Engineer: The target is small ribosomal subunit protein uS8 from Halothermothrix orenii: MNITDPIADMLTRIRNANDTNKDVVNIPASNMKISIARILKEEGYIKDYKVIEKKPQNALRIYLKYSKNGEKVISGLKRISKPGLRVYVKKDEVPKVLGGLGIAVLSTSRGILTDKQARQEGIGGEVLCYVW

The starting antibody Fv, numbered sequentially along each chain, is: VH: EVQLVQSGAEVKKPGSSVKVSCKASGGIERRSLTSWVRQAPGQGLEWMGGIVTGEGSINYAQKFQGRVTITADESTSTAYMELSSLRSEDTAVYYCARLTRLHGESTIWGQGTLVTVSS VL: NFMLTQPHSVSESPGKTVTISCTRSSGDDDITLVYWYQQRPGSAPTTVIYRSDNRASGVPDRFSGSIDSSSNSASLTISGLKTEDEADYYCQSLELLNTTDVFGGGTKLTVL

Here is the predicted structure of the unmutated complex.
Amino acid sequence: MNITDPIADMLTRIRNANDTNKDVVNIPASNMKISIARILKEEGYIKDYKVIEKKPQNALRIYLKYSKNGEKVISGLKRISKPGLRVYVKKDEVPKVLGGLGIAVLSTSRGILTDKQARQEGIGGEVLCYVW
Amino acid sequence: EVQLVQSGAEVKKPGSSVKVSCKASGGIERRSLTSWVRQAPGQGLEWMGGIVTGEGSINYAQKFQGRVTITADESTSTAYMELSSLRSEDTAVYYCARLTRLHGESTIWGQGTLVTVSS
Amino acid sequence: NFMLTQPHSVSESPGKTVTISCTRSSGDDDITLVYWYQQRPGSAPTTVIYRSDNRASGVPDRFSGSIDSSSNSASLTISGLKTEDEADYYCQSLELLNTTDVFGGGTKLTVL
Repeated sequence: MNITDPIADMLTRIRNANDTNKDVVNIPASNMKISIARILKEEGYIKDYKVIEKKPQNALRIYLKYSKNGEKVISGLKRISKPGLRVYVKKDEVPKVLGGLGIAVLSTSRGILTDKQARQEGIGGEVLCYVW
Repeated sequence: EVQLVQSGAEVKKPGSSVKVSCKASGGIERRSLTSWVRQAPGQGLEWMGGIVTGEGSINYAQKFQGRVTITADESTSTAYMELSSLRSEDTAVYYCARLTRLHGESTIWGQGTLVTVSS
Repeated sequence: NFMLTQPHSVSESPGKTVTISCTRSSGDDDITLVYWYQQRPGSAPTTVIYRSDNRASGVPDRFSGSIDSSSNSASLTISGLKTEDEADYYCQSLELLNTTDVFGGGTKLTVL
């Protein structure tokens, strides 16, 4: 199947797996998705991720995280920049999600960064998604 | 177990300033938002502003912009709220409240600090 | 900037169920994370519901929170109402993209 927005597909797969209390979700891998997974792990939203070698396309395996009470650690996911309607921000327009309790994930000239990392670098970019 | 302990009650004259502290005991290891909320006698809760630790973002309610200063000292786990140019209508109980990003943690409220503004 | 509207007061008999609403005004975002606080006279607020539908530690099962995206509102429901539930109740929500924290005006619950 042709996927017109691979990032939106990733976010939807994560959301659906979380909503059904799955421990793991497998997603067709790409460098962009792997970079997003890295940020999700670094920010504490997922337990871990692994790239599984497989043909014709590698799989990105994401290990989902739940609190001791069984609550989803990821409360929400929102796709921002989409094919056909891209969203870019300047360095002084980098958004804060829930005042900084959440994150924005940006594609920048320095790679895939969080809103905090982009502000520290003094750069803007394309706002891929919000996570909270 | 985390508790928020605020500084004691204060009596102030109009035109002066007050600085209220809010210390977290037991530590907070993740990003958290410390909000300052006041309640005048017989009134509801009114948000004044907040600071996200680790991130450093500071935000003020428009009503208090220019009069309120919020800071934090992460080494002592203490947030501060300073309100200047005090008026009698600033008489209220001032609360700090902390929200965290982690699931399984509810908002933690300080005990409140009564600030009385009178001549 | 948005507002959260709560009824000023609600009353109900012991053993019955009461629902307190919290409706977000129009704005850039839908209602997201909602917190519910209980406040008794002379006391600091305490958390009843955090992150929309999670009970705080020590809060009885008869308290529940929910979100209705179609009406852009949150609800606190108290079943099996007891006289000790008589208090003021506040909802709170954070703005997703701004850092403004918003409280509802509060609801006085009377148990008759």

Analyst: All structures and binding outcomes here are predictions, with no measurements behind them.

Engineer: Light-chain Arg51Gln would impair recognition of the target. True?

Analyst: Not true; predicted recognition stays steady. In CDR-L2, arginine hydrogen-bonds to target Ser75, whereas glutamine only grazes Ser75 and Trp132. That bond appears dispensable. The starting design remains our reference, the best so far.

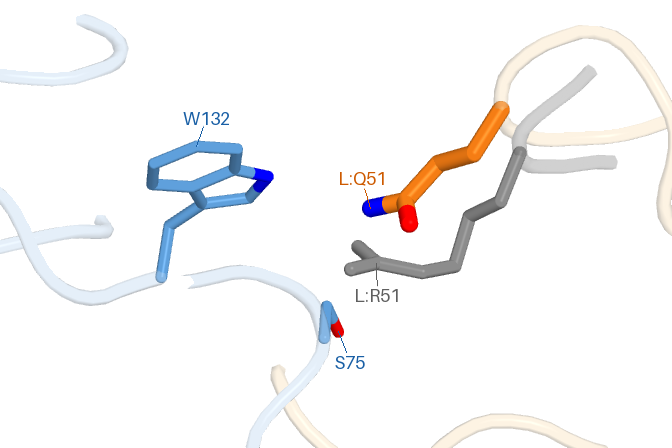
Light-chain Arg51Gln near target Ser75 and Trp132, with the old binder overlaid on the new pose, the old side chain gray, the new orange and target residues blue. Each close-up shows one of several predicted models, with close polar atoms joined by dashes; some don't hold up in repeat predictions, and the text doesn't count them.

Engineer: Any binding penalty from heavy-chain Glu55Trp?

Analyst: Yes, a slight predicted penalty, so glutamate stays. This CDR-H2 residue forms a salt bridge with target Arg119, though it sits near the like-charged Asp115. Tryptophan rests against target Lys116 and Gln120 and makes a backbone hydrogen bond to Lys116, but loses the bridge. Bulk alone seems insufficient here.

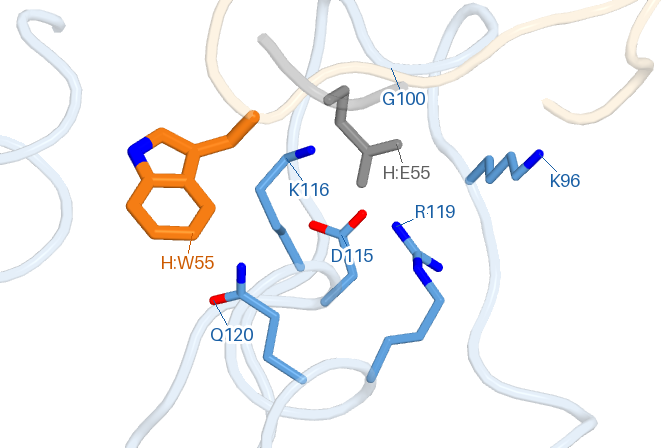
Heavy-chain Glu55Trp beside target Asp115, Lys116, Arg119 and Gln120.

Engineer: Could heavy-chain Arg31His give the binder a tighter hold?

Analyst: No, the modelled hold stays similar, and the reference stands. The CDR-H1 arginine pairs with target Glu43 and hydrogen-bonds to the Gly100 backbone. Histidine gives up both and scarcely reaches the target. New contacts elsewhere, including heavy-chain His103 with target Gly44, may compensate.

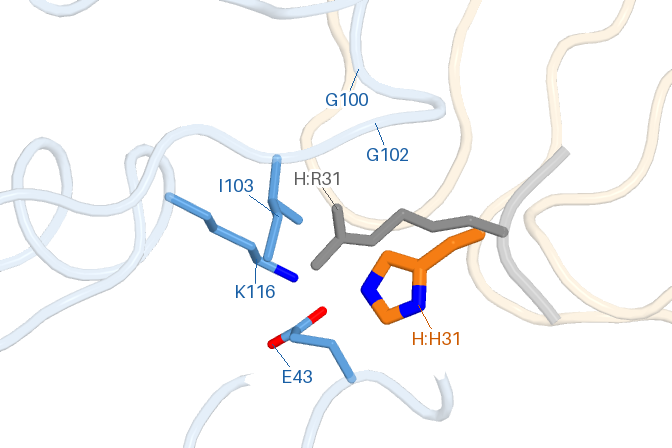
Heavy-chain Arg31His with target Glu43, Gly100 and Lys116.

Engineer: Light-chain Leu96Asp would impair recognition. True?

Analyst: True, predicted recognition suffers, so leucine stays. From CDR-L3, it nestles against target Val97, Leu98 and Trp132, with a backbone-to-backbone hydrogen bond to Leu98. Aspartate retains only the Val97 contact. A charged group is costly to strip of water, and this hydrophobic patch probably offers little in return.

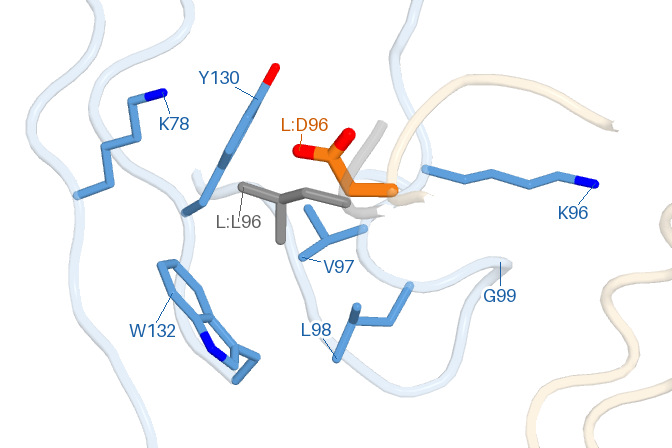
Light-chain Leu96Asp with target Val97, Leu98 and Trp132.

Engineer: Does heavy-chain Arg31Thr carry a binding penalty?

Analyst: None is predicted, and no bonus either. Threonine just brushes target Gly100, losing arginine's hydrogen bond there and its salt bridge to Glu43. Together with the histidine mutant, this suggests that neither bond is essential. The reference keeps arginine.

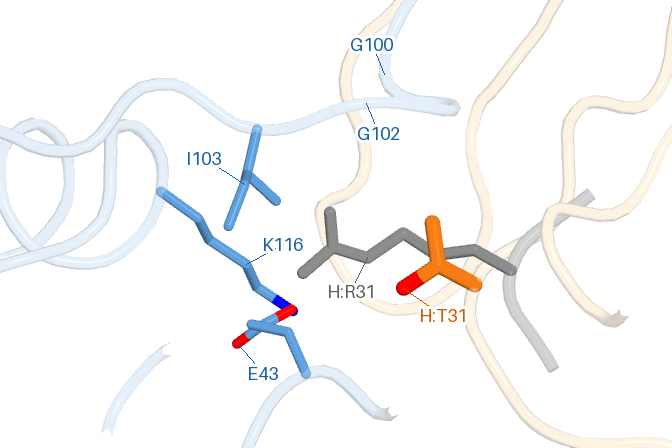
Heavy-chain Arg31Thr near target Glu43 and Gly100.

Engineer: Could heavy-chain Ser57Thr tighten the hold?

Analyst: No, the computed hold is much the same, so serine stays. Both residues lie against target Lys96 from CDR-H2, but only serine hydrogen-bonds to it. In the mutant, heavy-chain Asn59 bonds to that lysine instead, perhaps evening things out.

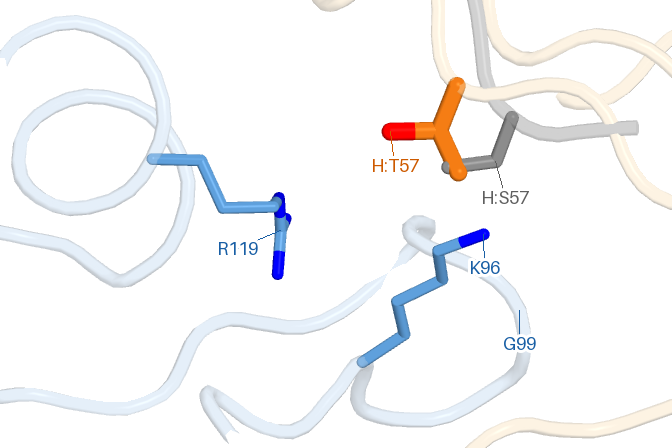
Heavy-chain Ser57Thr with target Lys96, Gly99 and Arg119.

Engineer: Is it true that heavy-chain Arg101Tyr would impair recognition?

Analyst: No, recognition is expected to hold steady. This CDR-H3 arginine engages target Glu43 through a salt bridge and a hydrogen bond to its backbone. Tyrosine loses those, keeps the contacts with target Tyr45 and Leu101, hydrogen-bonds to Tyr45 and reaches Gly102 and Trp132. Aromatic packing seems an even trade for charge pairing, and the reference is unchanged.

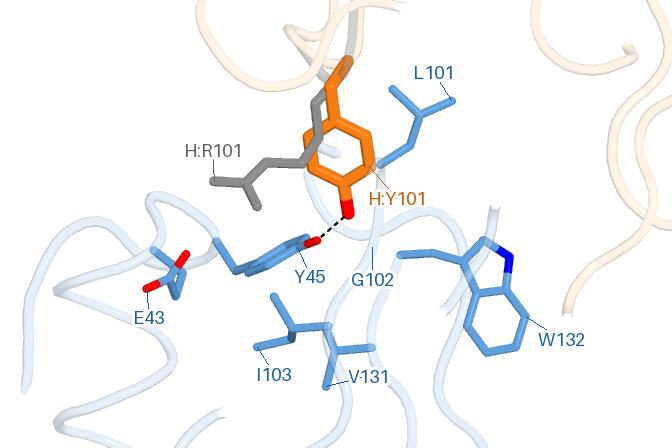
Heavy-chain Arg101Tyr among target Glu43, Tyr45, Leu101 and Trp132.

Engineer: Any binding penalty from heavy-chain Leu102Tyr?

Analyst: None; it's a slight predicted bonus. Leucine at this CDR-H3 position has no consistent target contact. Tyrosine lies against target Glu43, Gly44, Tyr45 and Val73 and hydrogen-bonds to the Glu43 backbone. Its longer, flat side chain apparently covers surface that leucine misses. This mutant becomes the reference.

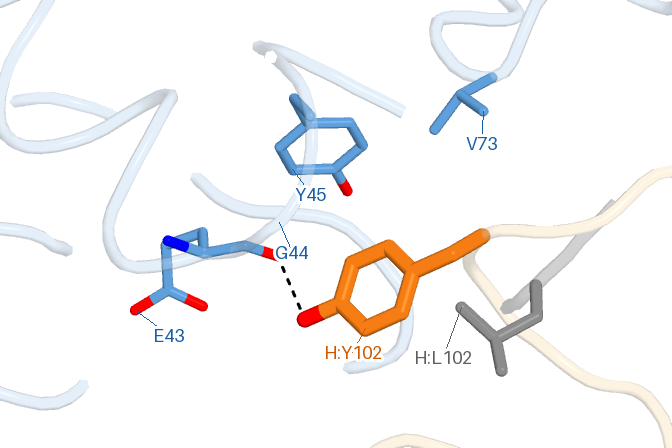
Heavy-chain Leu102Tyr with target Glu43, Gly44, Tyr45 and Val73.

Engineer: Could heavy-chain Ser32Tyr give a tighter hold?

Analyst: No, the predicted hold is looser, so serine stays. Either residue at this CDR-H1 position only skims target Leu101, which explains little. However, heavy-chain Tyr102 loses its contacts with target Glu43 and Gly44, so the added bulk may disturb CDR-H3 indirectly.

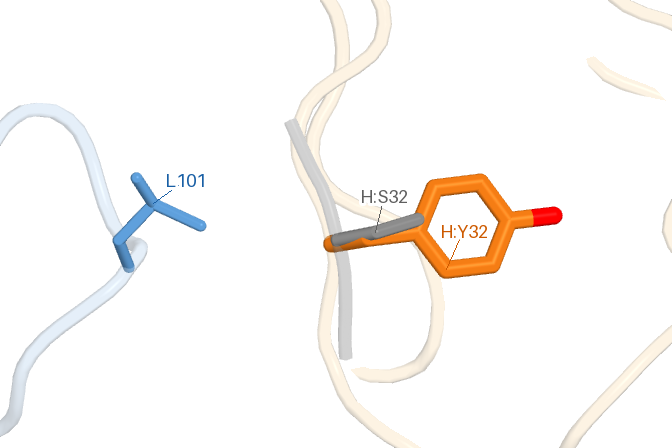
Heavy-chain Ser32Tyr near target Leu101.

Engineer: Heavy-chain Glu55Ser would impair recognition. True?

Analyst: Not true; modelled recognition stays level. Serine makes only glancing contact with target Gly100 and Lys116. Glutamate's salt bridge to target Arg119 and its packing against Lys116 go, but so does the likely repulsion from Asp115. Those effects may cancel, and the reference stands.

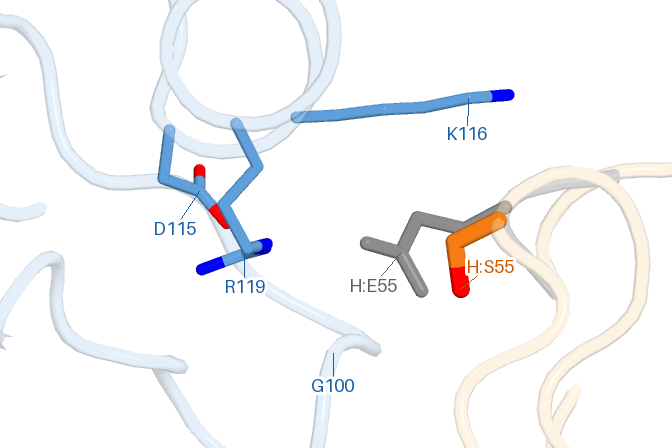
Heavy-chain Glu55Ser with target Gly100, Asp115, Lys116 and Arg119.

Engineer: Is there a binding cost to heavy-chain Tyr102Phe?

Analyst: Neither a cost nor a gain is predicted. Lacking the hydroxyl, phenylalanine loses the hydrogen bond and packing with target Glu43 but still covers Gly44, Tyr45 and Val73. That suggests the ring matters more than the bond. Tyrosine carries forward.

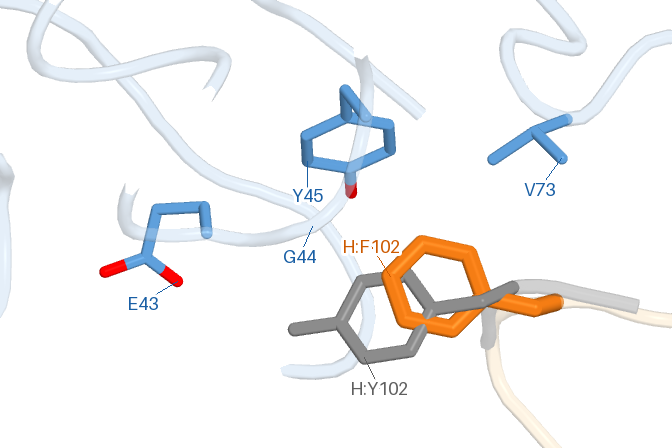
Heavy-chain Tyr102Phe beside target Glu43, Gly44, Tyr45 and Val73.

Engineer: Might light-chain Leu97Ile strengthen the hold?

Analyst: No, the expected hold stays similar. The CDR-L3 leucine leans on target Tyr130, and isoleucine also meets Pro95 and Val97. Some heavy-chain contacts form while others break, so wider local contact need not mean a better interface. Leucine stays.

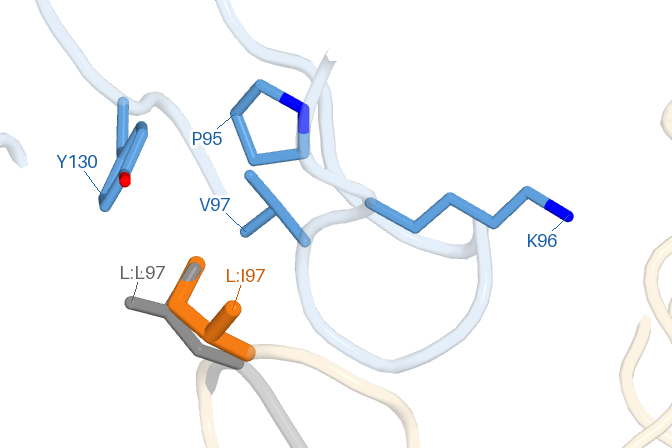
Light-chain Leu97Ile with target Pro95, Val97 and Tyr130.

Engineer: Heavy-chain Glu55Tyr would impair recognition. True?

Analyst: Not true; predicted recognition improves, making this the reference. Tyrosine replaces the salt bridge to target Arg119 and the like-charge encounter with Asp115 with hydrogen bonds to both. It keeps the target Lys116 contacts and also lies against Lys96 and Gly100. Serine and tryptophan remove the charge without benefit, so the gain probably needs a ring that fits and a hydroxyl that reaches the target helix.

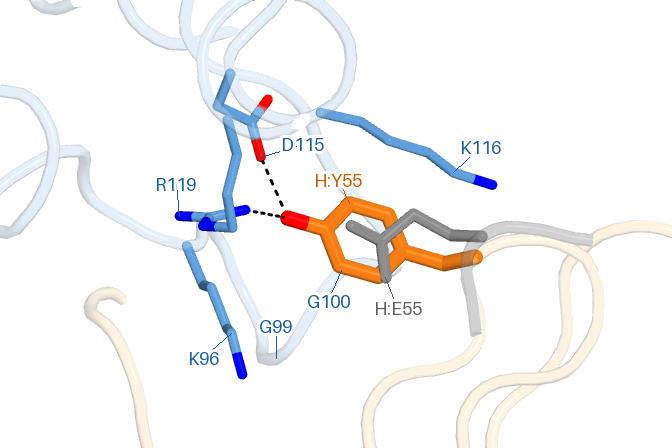
Heavy-chain Glu55Tyr among target Lys96, Gly100, Asp115, Lys116 and Arg119.

Engineer: Any binding penalty from heavy-chain Gly104Ser?

Analyst: None; it's a predicted bonus, and the mutation joins the reference. In CDR-H3, glycine grazes target Asn69 and Glu71, while serine grazes Ser67 and Glu71. Target Tyr45 gains packing from heavy-chain Tyr102 in this comparison but loses a hydrogen bond from heavy-chain Arg101. These contacts don't explain the gain, though serine, being less flexible, might steady the loop.

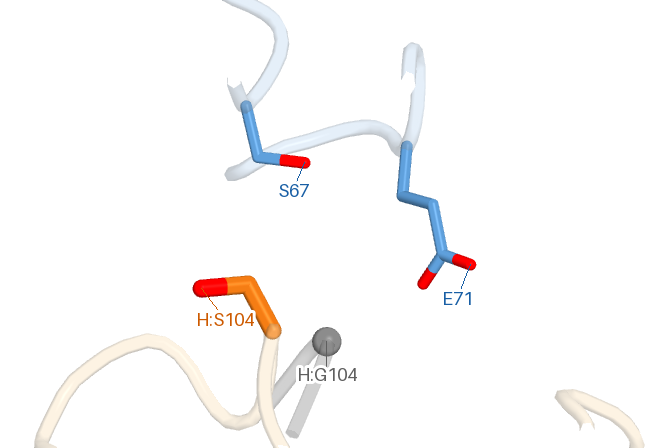
Heavy-chain Gly104Ser near target Ser67 and Glu71.

Engineer: Which design is best overall?

Analyst: Heavy-chain Glu55Tyr + Leu102Tyr + Gly104Ser, with the light chain unchanged. It is predicted to be far better than the start, with moderate confidence in its modelled interface. Its sequence is: VH: EVQLVQSGAEVKKPGSSVKVSCKASGGIERRSLTSWVRQAPGQGLEWMGGIVTGYGSINYAQKFQGRVTITADESTSTAYMELSSLRSEDTAVYYCARLTRYHSESTIWGQGTLVTVSS VL: NFMLTQPHSVSESPGKTVTISCTRSSGDDDITLVYWYQQRPGSAPTTVIYRSDNRASGVPDRFSGSIDSSSNSASLTISGLKTEDEADYYCQSLELLNTTDVFGGGTKLTVL

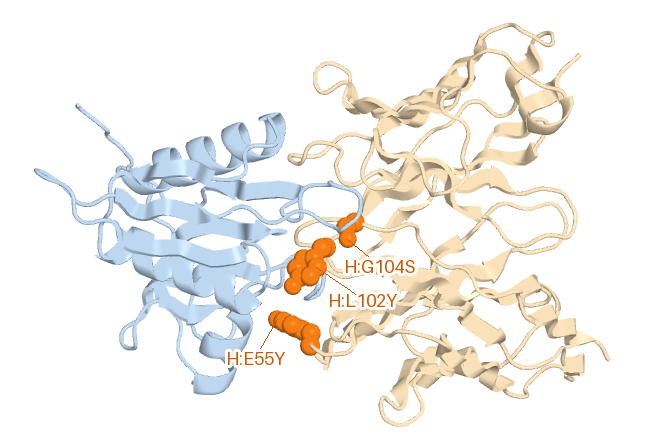
The whole final complex, with the target pale blue, the binder pale orange and the side chains of heavy-chain Tyr55, Tyr102 and Ser104 as orange spheres.

Engineer: What does this target want from a binder?

Analyst: The predictions favor a hydrophobic side chain at light-chain 96, against target Val97, Leu98 and Trp132. They favor tyrosine at heavy-chain 55, combining packing with hydrogen bonds to target Asp115 and Arg119. More modestly, they favor tyrosine or phenylalanine at heavy-chain 102, over target Gly44, Tyr45 and Val73. Serine is preferred to glycine at heavy-chain 104, for uncertain reasons.

Heavy-chain 31, 57 and 101 and light-chain 51 and 97 tolerate the replacements tried, even where a salt bridge or hydrogen bond disappears. The predictions argue against aspartate at light-chain 96, a bulky tyrosine at heavy-chain 32 and, mildly, tryptophan at heavy-chain 55.